Side-chain replacements in a nanobody directed at the bacterial ribonuclease P protein component

The starting design is a 117-residue nanobody (VHH) modelled against the protein component of bacterial ribonuclease P, which it meets with all three complementarity-determining regions (CDRs) and part of its framework. All structures and binding effects described here are computed rather than measured.

Target sequence: MQSRHRLTGSKRFSQIHVEGSSAANRLLVIRYLANGSDCSRFGFLVSKRIGNAVVRNRVKRRLREAVRLNPVKEGWDALFIARRGAETAGFQELKDATDNLLRRADLVDTRPQPTGPGQTVDQPASRDSTDVPTDGFA

Starting design: QWQLVESGGGLVQAGGSLRLSCTASGFISGFFVMGWYRQTAGNEREWVAFILDDGKSGYADSVKGRFTISRDNAKNTVYLQMNSLKPEDTAVYYCAAFNFRTLSNSWGQGTPVTVSS

The two are predicted to dock like this:
Amino acid sequence: MQSRHRLTGSKRFSQIHVEGSSAANRLLVIRYLANGSDCSRFGFLVSKRIGNAVVRNRVKRRLREAVRLNPVKEGWDALFIARRGAETAGFQELKDATDNLLRRADLVDTRPQPTGPGQTVDQPASRDSTDVPTDGFA
Amino acid sequence: QWQLVESGGGLVQAGGSLRLSCTASGFISGFFVMGWYRQTAGNEREWVAFILDDGKSGYADSVKGRFTISRDNAKNTVYLQMNSLKPEDTAVYYCAAFNFRTLSNSWGQGTPVTVSS
């Protein structure tokens, strides 16, 4: 994933936690804030209370994939925070929870996508953060 | 309901140390982020540090190596140990917290710190 789509920096992390808007469901919380730039950046926070490193990394990978599958609006910083239960949820449950929050935060780009032979809306890695969570915050 | 109460501010000589405390009164559970900000007259609040409920932390560049944030979950208290203080650290220091369960923010009343040269 390109580094410009990674949510990085302790200052921005703290700004999102203090100034950002929120929505939540049973599995996840989203915090989000406009960034004034031409791309969106994503972070994923999975506390040590959720599980060991193997479990936490699996949750992060699944959340990154769920976000990647959405046509997300540009110009936003968003942090997904896993709640208890995310570690035992199936992928489809995590995806449904992610989709729910992106829609409620108005972060889904609903403009018609180009269609044509062999075209696919490009996505995914450019919108994911690979450095989230417990290791990326210090 | 819960509230933040700061303490530990005061007057100190340059090169000295202070320890600020921020206690969250009331019941707190769930995933929780706390932090410190500071403000001088006529300026916006400046972020200083944050800490998560699992102890992970981060610092503004201006205080790295001099300030340390820590927490005591049993006392619902977050500390800011400020060492090697400089006159430019003079400010009102505010504690802030975000509770993931209630989706709410809270700010303390502020504790003034004056560092004399």

Residues are numbered sequentially along each chain, not by an antibody scheme. Binder framework residues Tyr37, Trp47 and Trp107 lie along the target helix bearing Ser10, Phe13, Ser14, His17 and Val18, as do binder Val33, Phe50 and Leu52. In CDR2, Asp53 and Asp54 meet target Arg49 and Lys48. Phe31 of CDR1 and Phe98, Phe100 and Leu103 of CDR3 cover the target strands carrying Ala24, Val29, Arg31, Leu45 and Ile81. Each mutant is made from, and compared with, the best binder so far, termed the incumbent.

With Phe98→Gln and Phe100→Val in CDR3, the binder is predicted to underperform the starting design. In the incumbent, Phe98 rests against target Arg31, and Phe100 against target His17, Leu45 and Ile81. The mutant cannot be placed reliably, so its contacts are unknown. Loss of aromatic surface is a plausible cause, although neither replacement can be singled out.

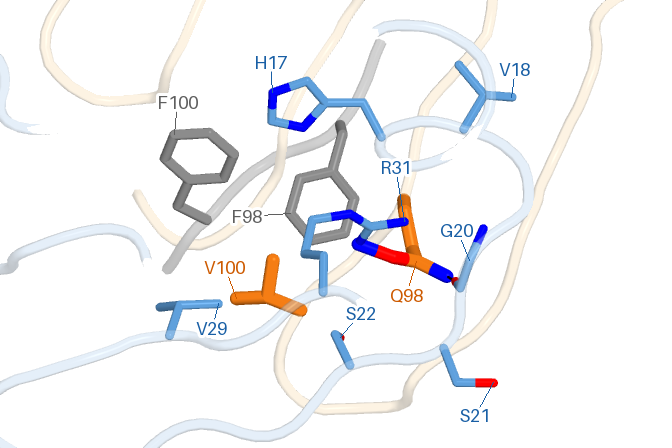
Phe98→Gln and Phe100→Val, with old side chains in gray, new ones in orange and target residues, including His17, Val29 and Arg31, in blue. Only one of the repeated predictions is pictured each time, with dashes for its possible hydrogen bonds; the text counts only contacts that most of the models share.

Against the target, the mutant carrying Val33→Thr and Lys56→His is expected to perform worse than the incumbent. Binder Val33 contacts target His17, and threonine puts a hydroxyl in place of one of its methyl groups. Histidine should largely remove the charge that binder Lys56 holds near target Lys48. Any relief of repulsion appears insufficient, but without a dependable model of the complex the cause remains open.

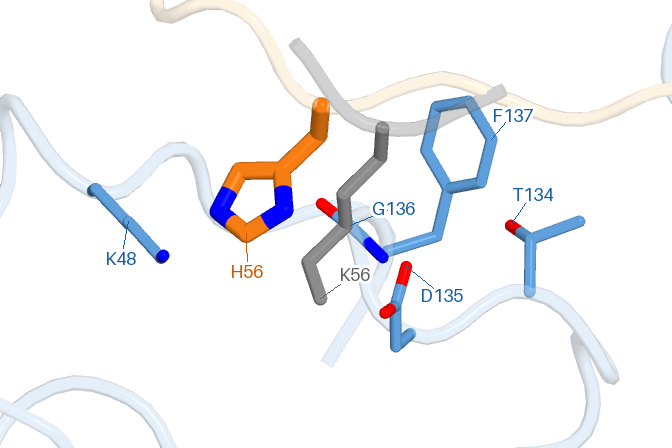
Lys56→His, shown with target Lys48 and Thr134 through Phe137.

For Lys56→Arg alone, predicted affinity is improved over the incumbent. Where the CDR2 lysine merely sits near the like charge of target Lys48, arginine lies against that residue and hydrogen-bonds to the backbone of target Val46. The positive charge remains, so the gain probably comes from the reach and hydrogen-bonding capacity of the flat guanidinium group. This mutant becomes the incumbent.

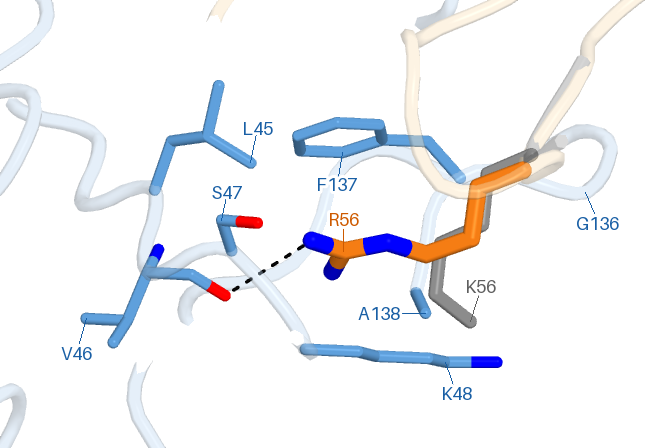
Lys56→Arg beside target Leu45, Val46, Ser47 and Lys48.

In the mutant combining Phe31→Thr, Phe50→Leu and Tyr59→Arg, modelled recognition of the target is poorer than in the incumbent. There, binder Phe31 covers target Leu45, Ser47 and Ile81, whereas threonine only grazes Arg49. Leucine at position 50 keeps target Phe13 and adds Ser14 but gives up Ser10 and Phe137, and position 59 stays peripheral. Binder Tyr37 and Asp53 gain hydrogen bonds to target Ser14 and Ser47, respectively, while binder Arg56 leaves target Lys48. Reduced nonpolar packing may outweigh the new bonds.

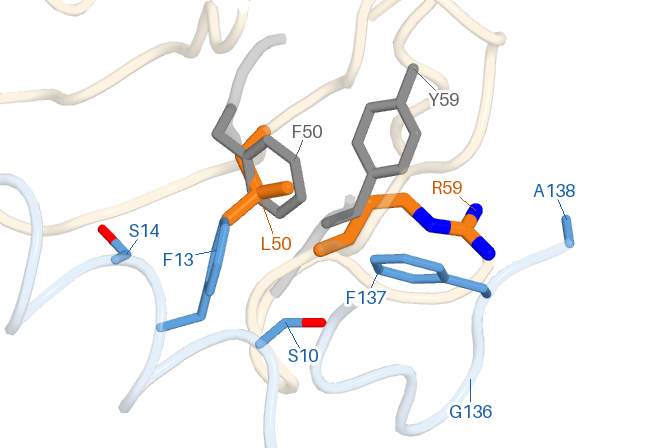
Phe50→Leu and Tyr59→Arg with target Ser10, Phe13, Ser14 and Phe137.

If Phe31→Trp is introduced, predicted binding holds about steady. The larger CDR1 ring retains target Ile81 but not Leu45 or Ser47, and binder Phe50 picks up target Thr134. Extra aromatic bulk seems to offer no net benefit here, and the replacement is not carried forward.

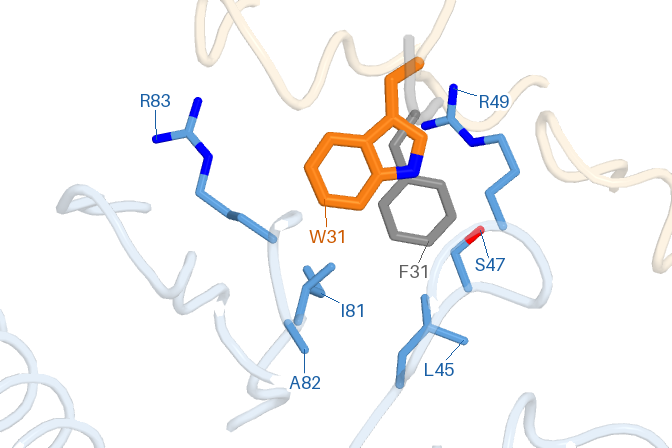
Phe31→Trp near target Leu45, Ser47, Arg49 and Ile81.

The Phe98→Glu and Phe100→Tyr mutant, evaluated against the target, shows a large loss in computed affinity. The original rings lie on target Arg31 and on His17, Leu45 and Ile81, respectively, and no trustworthy arrangement emerges for their successors. Glutamate could in principle pair with the arginine, but burying a carboxylate and an added hydroxyl may cost more than it returns.

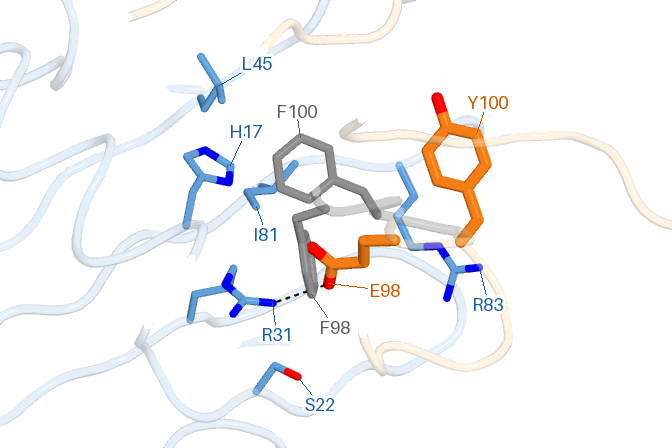
Phe98→Glu and Phe100→Tyr with target His17, Arg31, Leu45 and Ile81.

With Phe50→Tyr and Phe100→Thr, the binder is predicted to outperform the incumbent. Tyrosine keeps the same target partners, Ser10, Phe13 and Phe137. Threonine gives up the close packing on target His17, Leu45 and Ile81 and only brushes Val29, Ile81 and Arg83. CDR1 also rearranges: binder Phe31 loses its contacts, and Phe32 takes over target Leu45 and Ile81. Binder Asp53 adds a hydrogen bond to target Ser47. A smaller residue at position 100 may make room for Phe32, although the replacements are not tested separately. Both are carried forward.

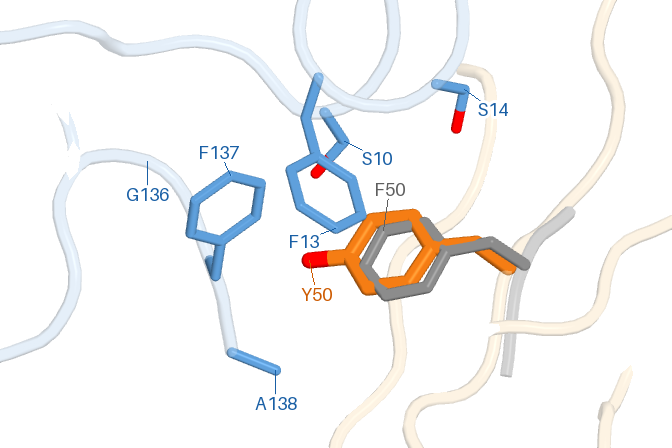
Phe50→Tyr beside target Ser10, Phe13, Ser14 and Phe137.

Against the target, the mutant with Phe31→Ile, Tyr50→Phe and Thr100→Ser is expected to perform better than the incumbent. Position 31 makes no persistent contact before or after. The restored Phe50 lies against target Ser10 and Phe13, without Phe137, and Ser100 lightly touches target Val29 and Arg83. Binder Asn105 gains a hydrogen bond to the backbone of target His17, which may contribute, but these modest changes do not identify the replacement responsible. This mutant becomes the incumbent.

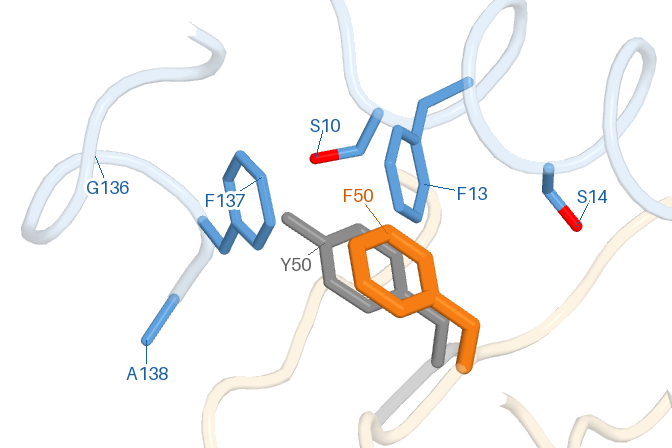
Tyr50→Phe with target Ser10, Phe13, Ser14 and Phe137.

In the mutant carrying Phe98→Asn, Leu103→Ala and Asn105→Leu, modelled recognition is far poorer than in the incumbent. All three sites are in CDR3, where Phe98 lies on target Arg31, Leu103 covers target Ala23, Ala24 and Val29, and Asn105 hydrogen-bonds to target Arg31 and the His17 backbone. The mutant has no well-defined placement, plausibly because an aromatic ring, aliphatic bulk and a polar group leave their sites together.

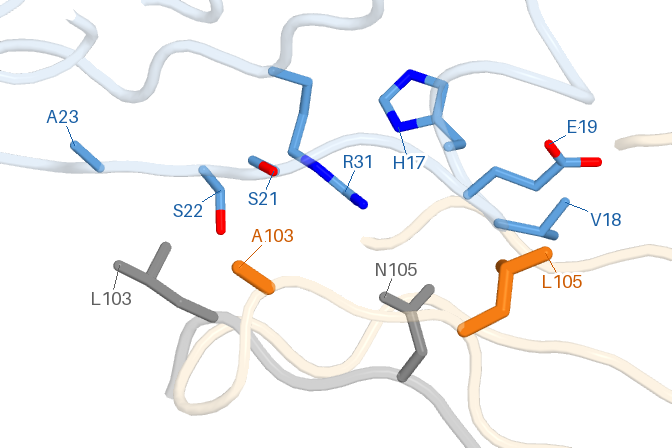
Leu103→Ala and Asn105→Leu, with the mutant laid onto the earlier design's pose, near target His17, Val18, Ala23 and Arg31.

Introducing Phe32→Leu, Leu52→Val and Phe98→His gives much looser predicted binding. Binder Leu32 retains target Leu45 and Ile81 but loses His17. Val52 still meets target Phe13, now joined by binder Val33. His98 stays against target Arg31 and hydrogen-bonds to it, while binder Asn105 trades its bonds to target His17 and Arg31 for one to the Val18 backbone. The new bonds apparently do not compensate for smaller hydrophobic side chains and the altered polar network.

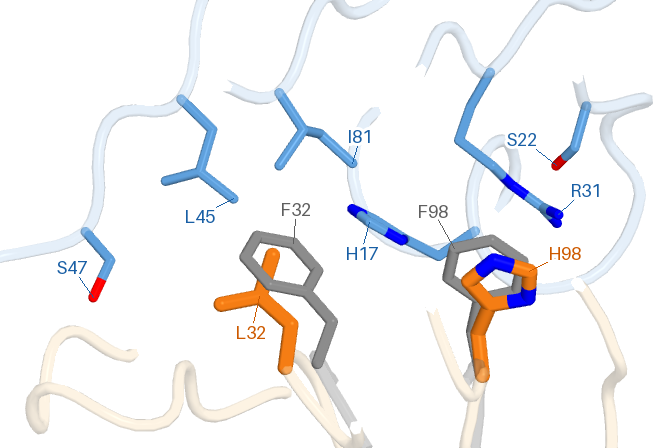
Phe32→Leu and Phe98→His with target His17, Arg31, Leu45 and Ile81.

For Ser57→Met, the predicted affinity of the incumbent is roughly retained. This CDR2 serine has no lasting contact with the target, and methionine only skims target Pro133 and Thr134. The position seems too peripheral for added hydrophobic length to help, and serine is kept.

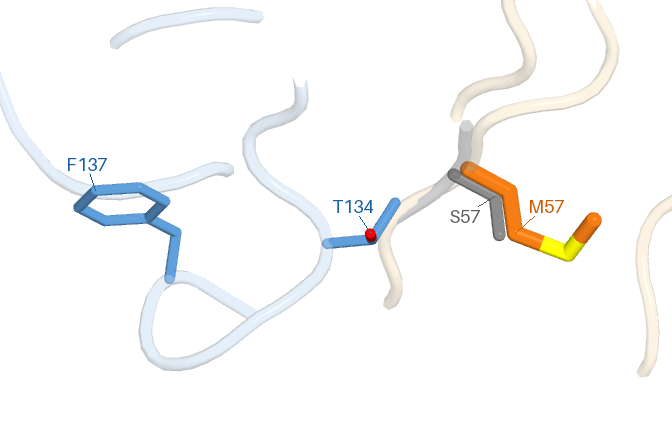
Ser57→Met near target Thr134 and Phe137.

The Arg101→Lys mutant shows essentially no change in computed affinity. Either side chain at this CDR3 position makes only glancing contact with target Arg83, so exchanging one positive residue for another probably leaves the interface undisturbed. Arginine is kept.

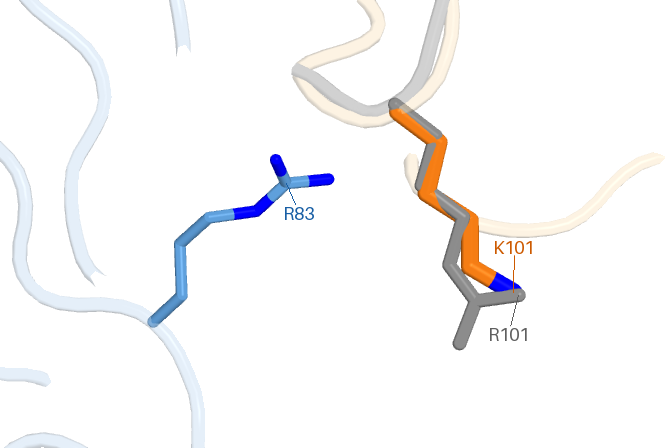
Arg101→Lys beside target Arg83.

With Val33→Asn and Asp54→Tyr, the binder is predicted to underperform the incumbent by a wide margin. Asn33 remains against target His17 and adds a hydrogen bond to it, but binder Phe32 loses that histidine. Tyr54 still lies along target Lys48 but lacks the aspartate's bond to its backbone, and binder Arg56 loses its bond to target Val46. Binder Phe98 gains contact with target Val29, and Asn105 bonds to the target Val18 backbone. Weakened CDR2 anchoring and the loss of a negative charge beside a basic patch could explain the result, though position 33 may share responsibility.

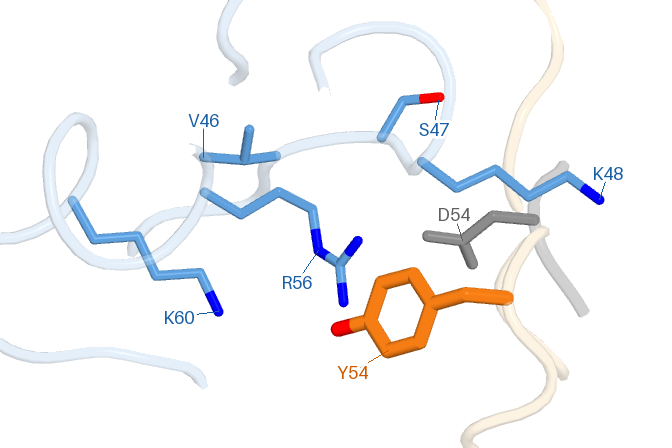
Asp54→Tyr with the target's Val46, Ser47, Lys48, Arg56 and Lys60.

Against the target, the Phe32→Glu and Ser57→Thr mutant is expected to perform far worse than the incumbent. Glutamate abandons the ring's contacts with target His17, Leu45 and Ile81 and forms a salt bridge with Arg49, while Thr57 scarcely reaches target Thr134. Binder Phe98 now meets target His17, and Asn105 bonds to the target Val18 backbone. Since position 57 tolerates methionine, the likelier cause is at position 32, where a salt bridge seems a poor substitute for covering a hydrophobic patch.

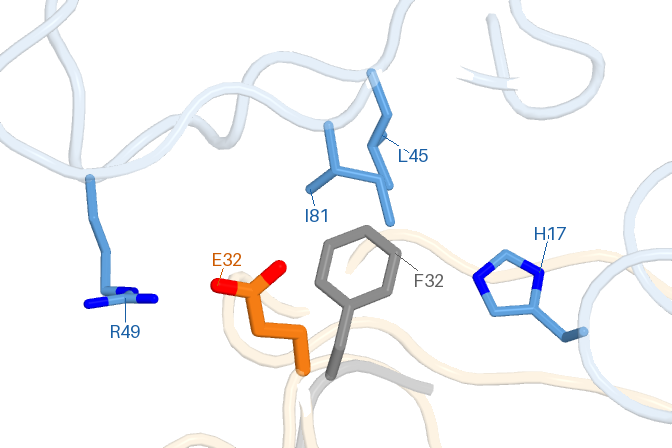
Phe32→Glu among target His17, Leu45, Arg49 and Ile81.

For Asp53→Gly with Asn105→Gln, predicted affinity is greatly diminished relative to the incumbent. Glycine removes the salt bridge to target Arg49 and may make CDR2 more flexible. Glutamine, one methylene longer than asparagine, bonds to the backbone of target Val18 instead of to Arg31 and the His17 backbone. Either disruption could account for the loss.

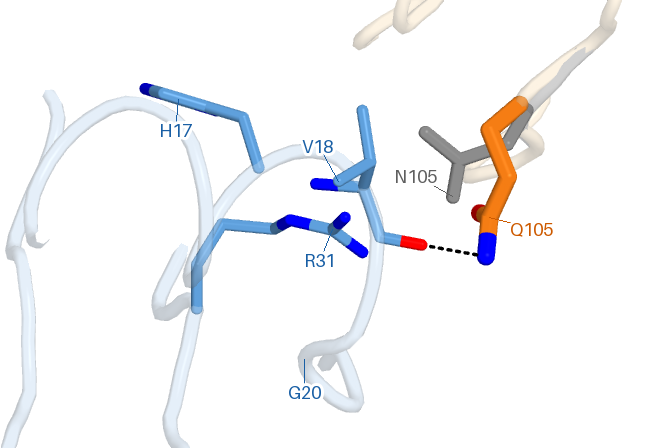
Asn105→Gln with target His17, Val18, Gly20 and Arg31.

In the Phe98→Glu single mutant, modelled recognition is far poorer than in the incumbent. The ring that rests on target Arg31 is gone, and the binder can no longer be positioned with confidence. Here the effect belongs to position 98 alone, suggesting that this arginine is better matched by a broad aromatic face than by an opposite charge.

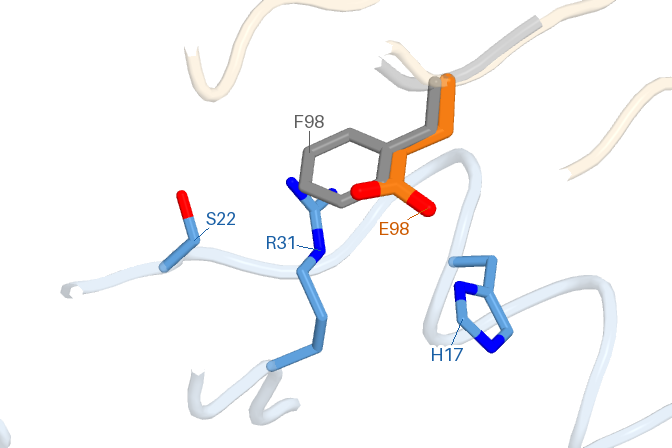
Phe98→Glu near target His17, Ser22 and Arg31.

If Asn105→Trp is introduced, predicted binding is much looser. The compact amide hydrogen-bonds to target Arg31 and the His17 backbone, whereas the tryptophan mutant yields no reliable complex. The indole probably cannot reproduce those bonds and may crowd the site.

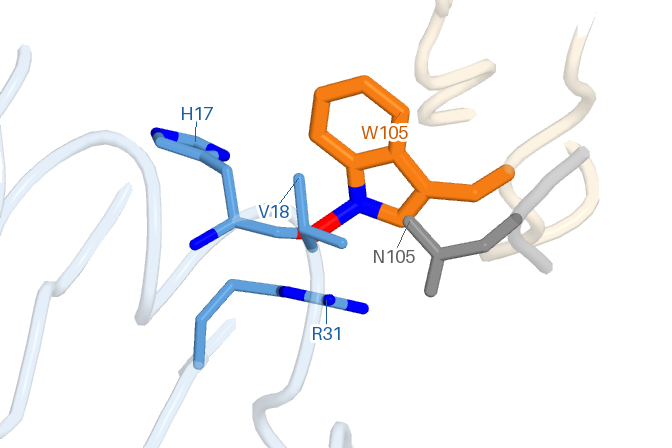
Asn105→Trp beside target His17, Val18 and Arg31.

The best design overall carries Phe31→Ile, Lys56→Arg and Phe100→Ser, with position 50 back at its original phenylalanine. Its interface is confidently modelled, and it is predicted to bind far better than the starting design.

Final design: QWQLVESGGGLVQAGGSLRLSCTASGFISGIFVMGWYRQTAGNEREWVAFILDDGRSGYADSVKGRFTISRDNAKNTVYLQMNSLKPEDTAVYYCAAFNSRTLSNSWGQGTPVTVSS

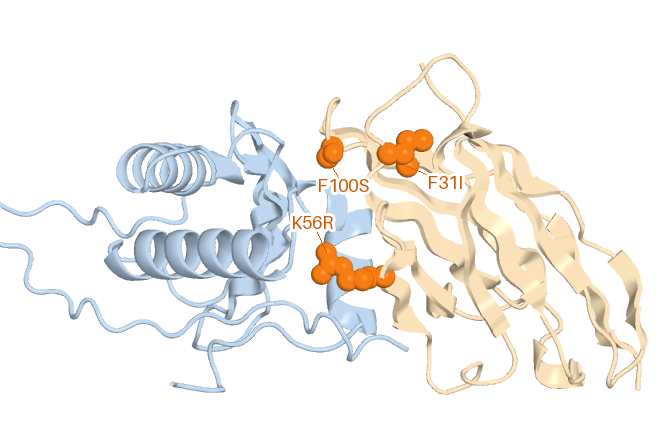
The whole final complex, with the target in pale blue, the binder in pale orange and side chains that differ from the start as orange spheres.

For this target, the predictions favor a binder with phenylalanine at position 32, over target His17, Leu45 and Ile81, and at position 98, against target Arg31. They also favor a small polar residue at position 100, although that evidence comes from combined replacements. Binder Leu103 covers the nonpolar strand surface, and Val33, Phe50 and Leu52 supply hydrophobic contacts to the helix, alongside framework Tyr37, Trp47 and Trp107, which are not varied. The preferred polar residues are Asp53 for target Arg49, Asp54 and Arg56 for the target backbone at Lys48 and Val46, and Asn105 between target His17 and Arg31. Binder positions 31, 57 and 101 appear more permissive. The predictions argue against glutamate at 98 and tryptophan at 105 and, less directly, against shrinking or charging Phe32 or removing the CDR2 aspartates at 53 and 54. In no mutant does a new hydrogen bond or salt bridge appear to make up for the loss of the ring at position 32 or 98.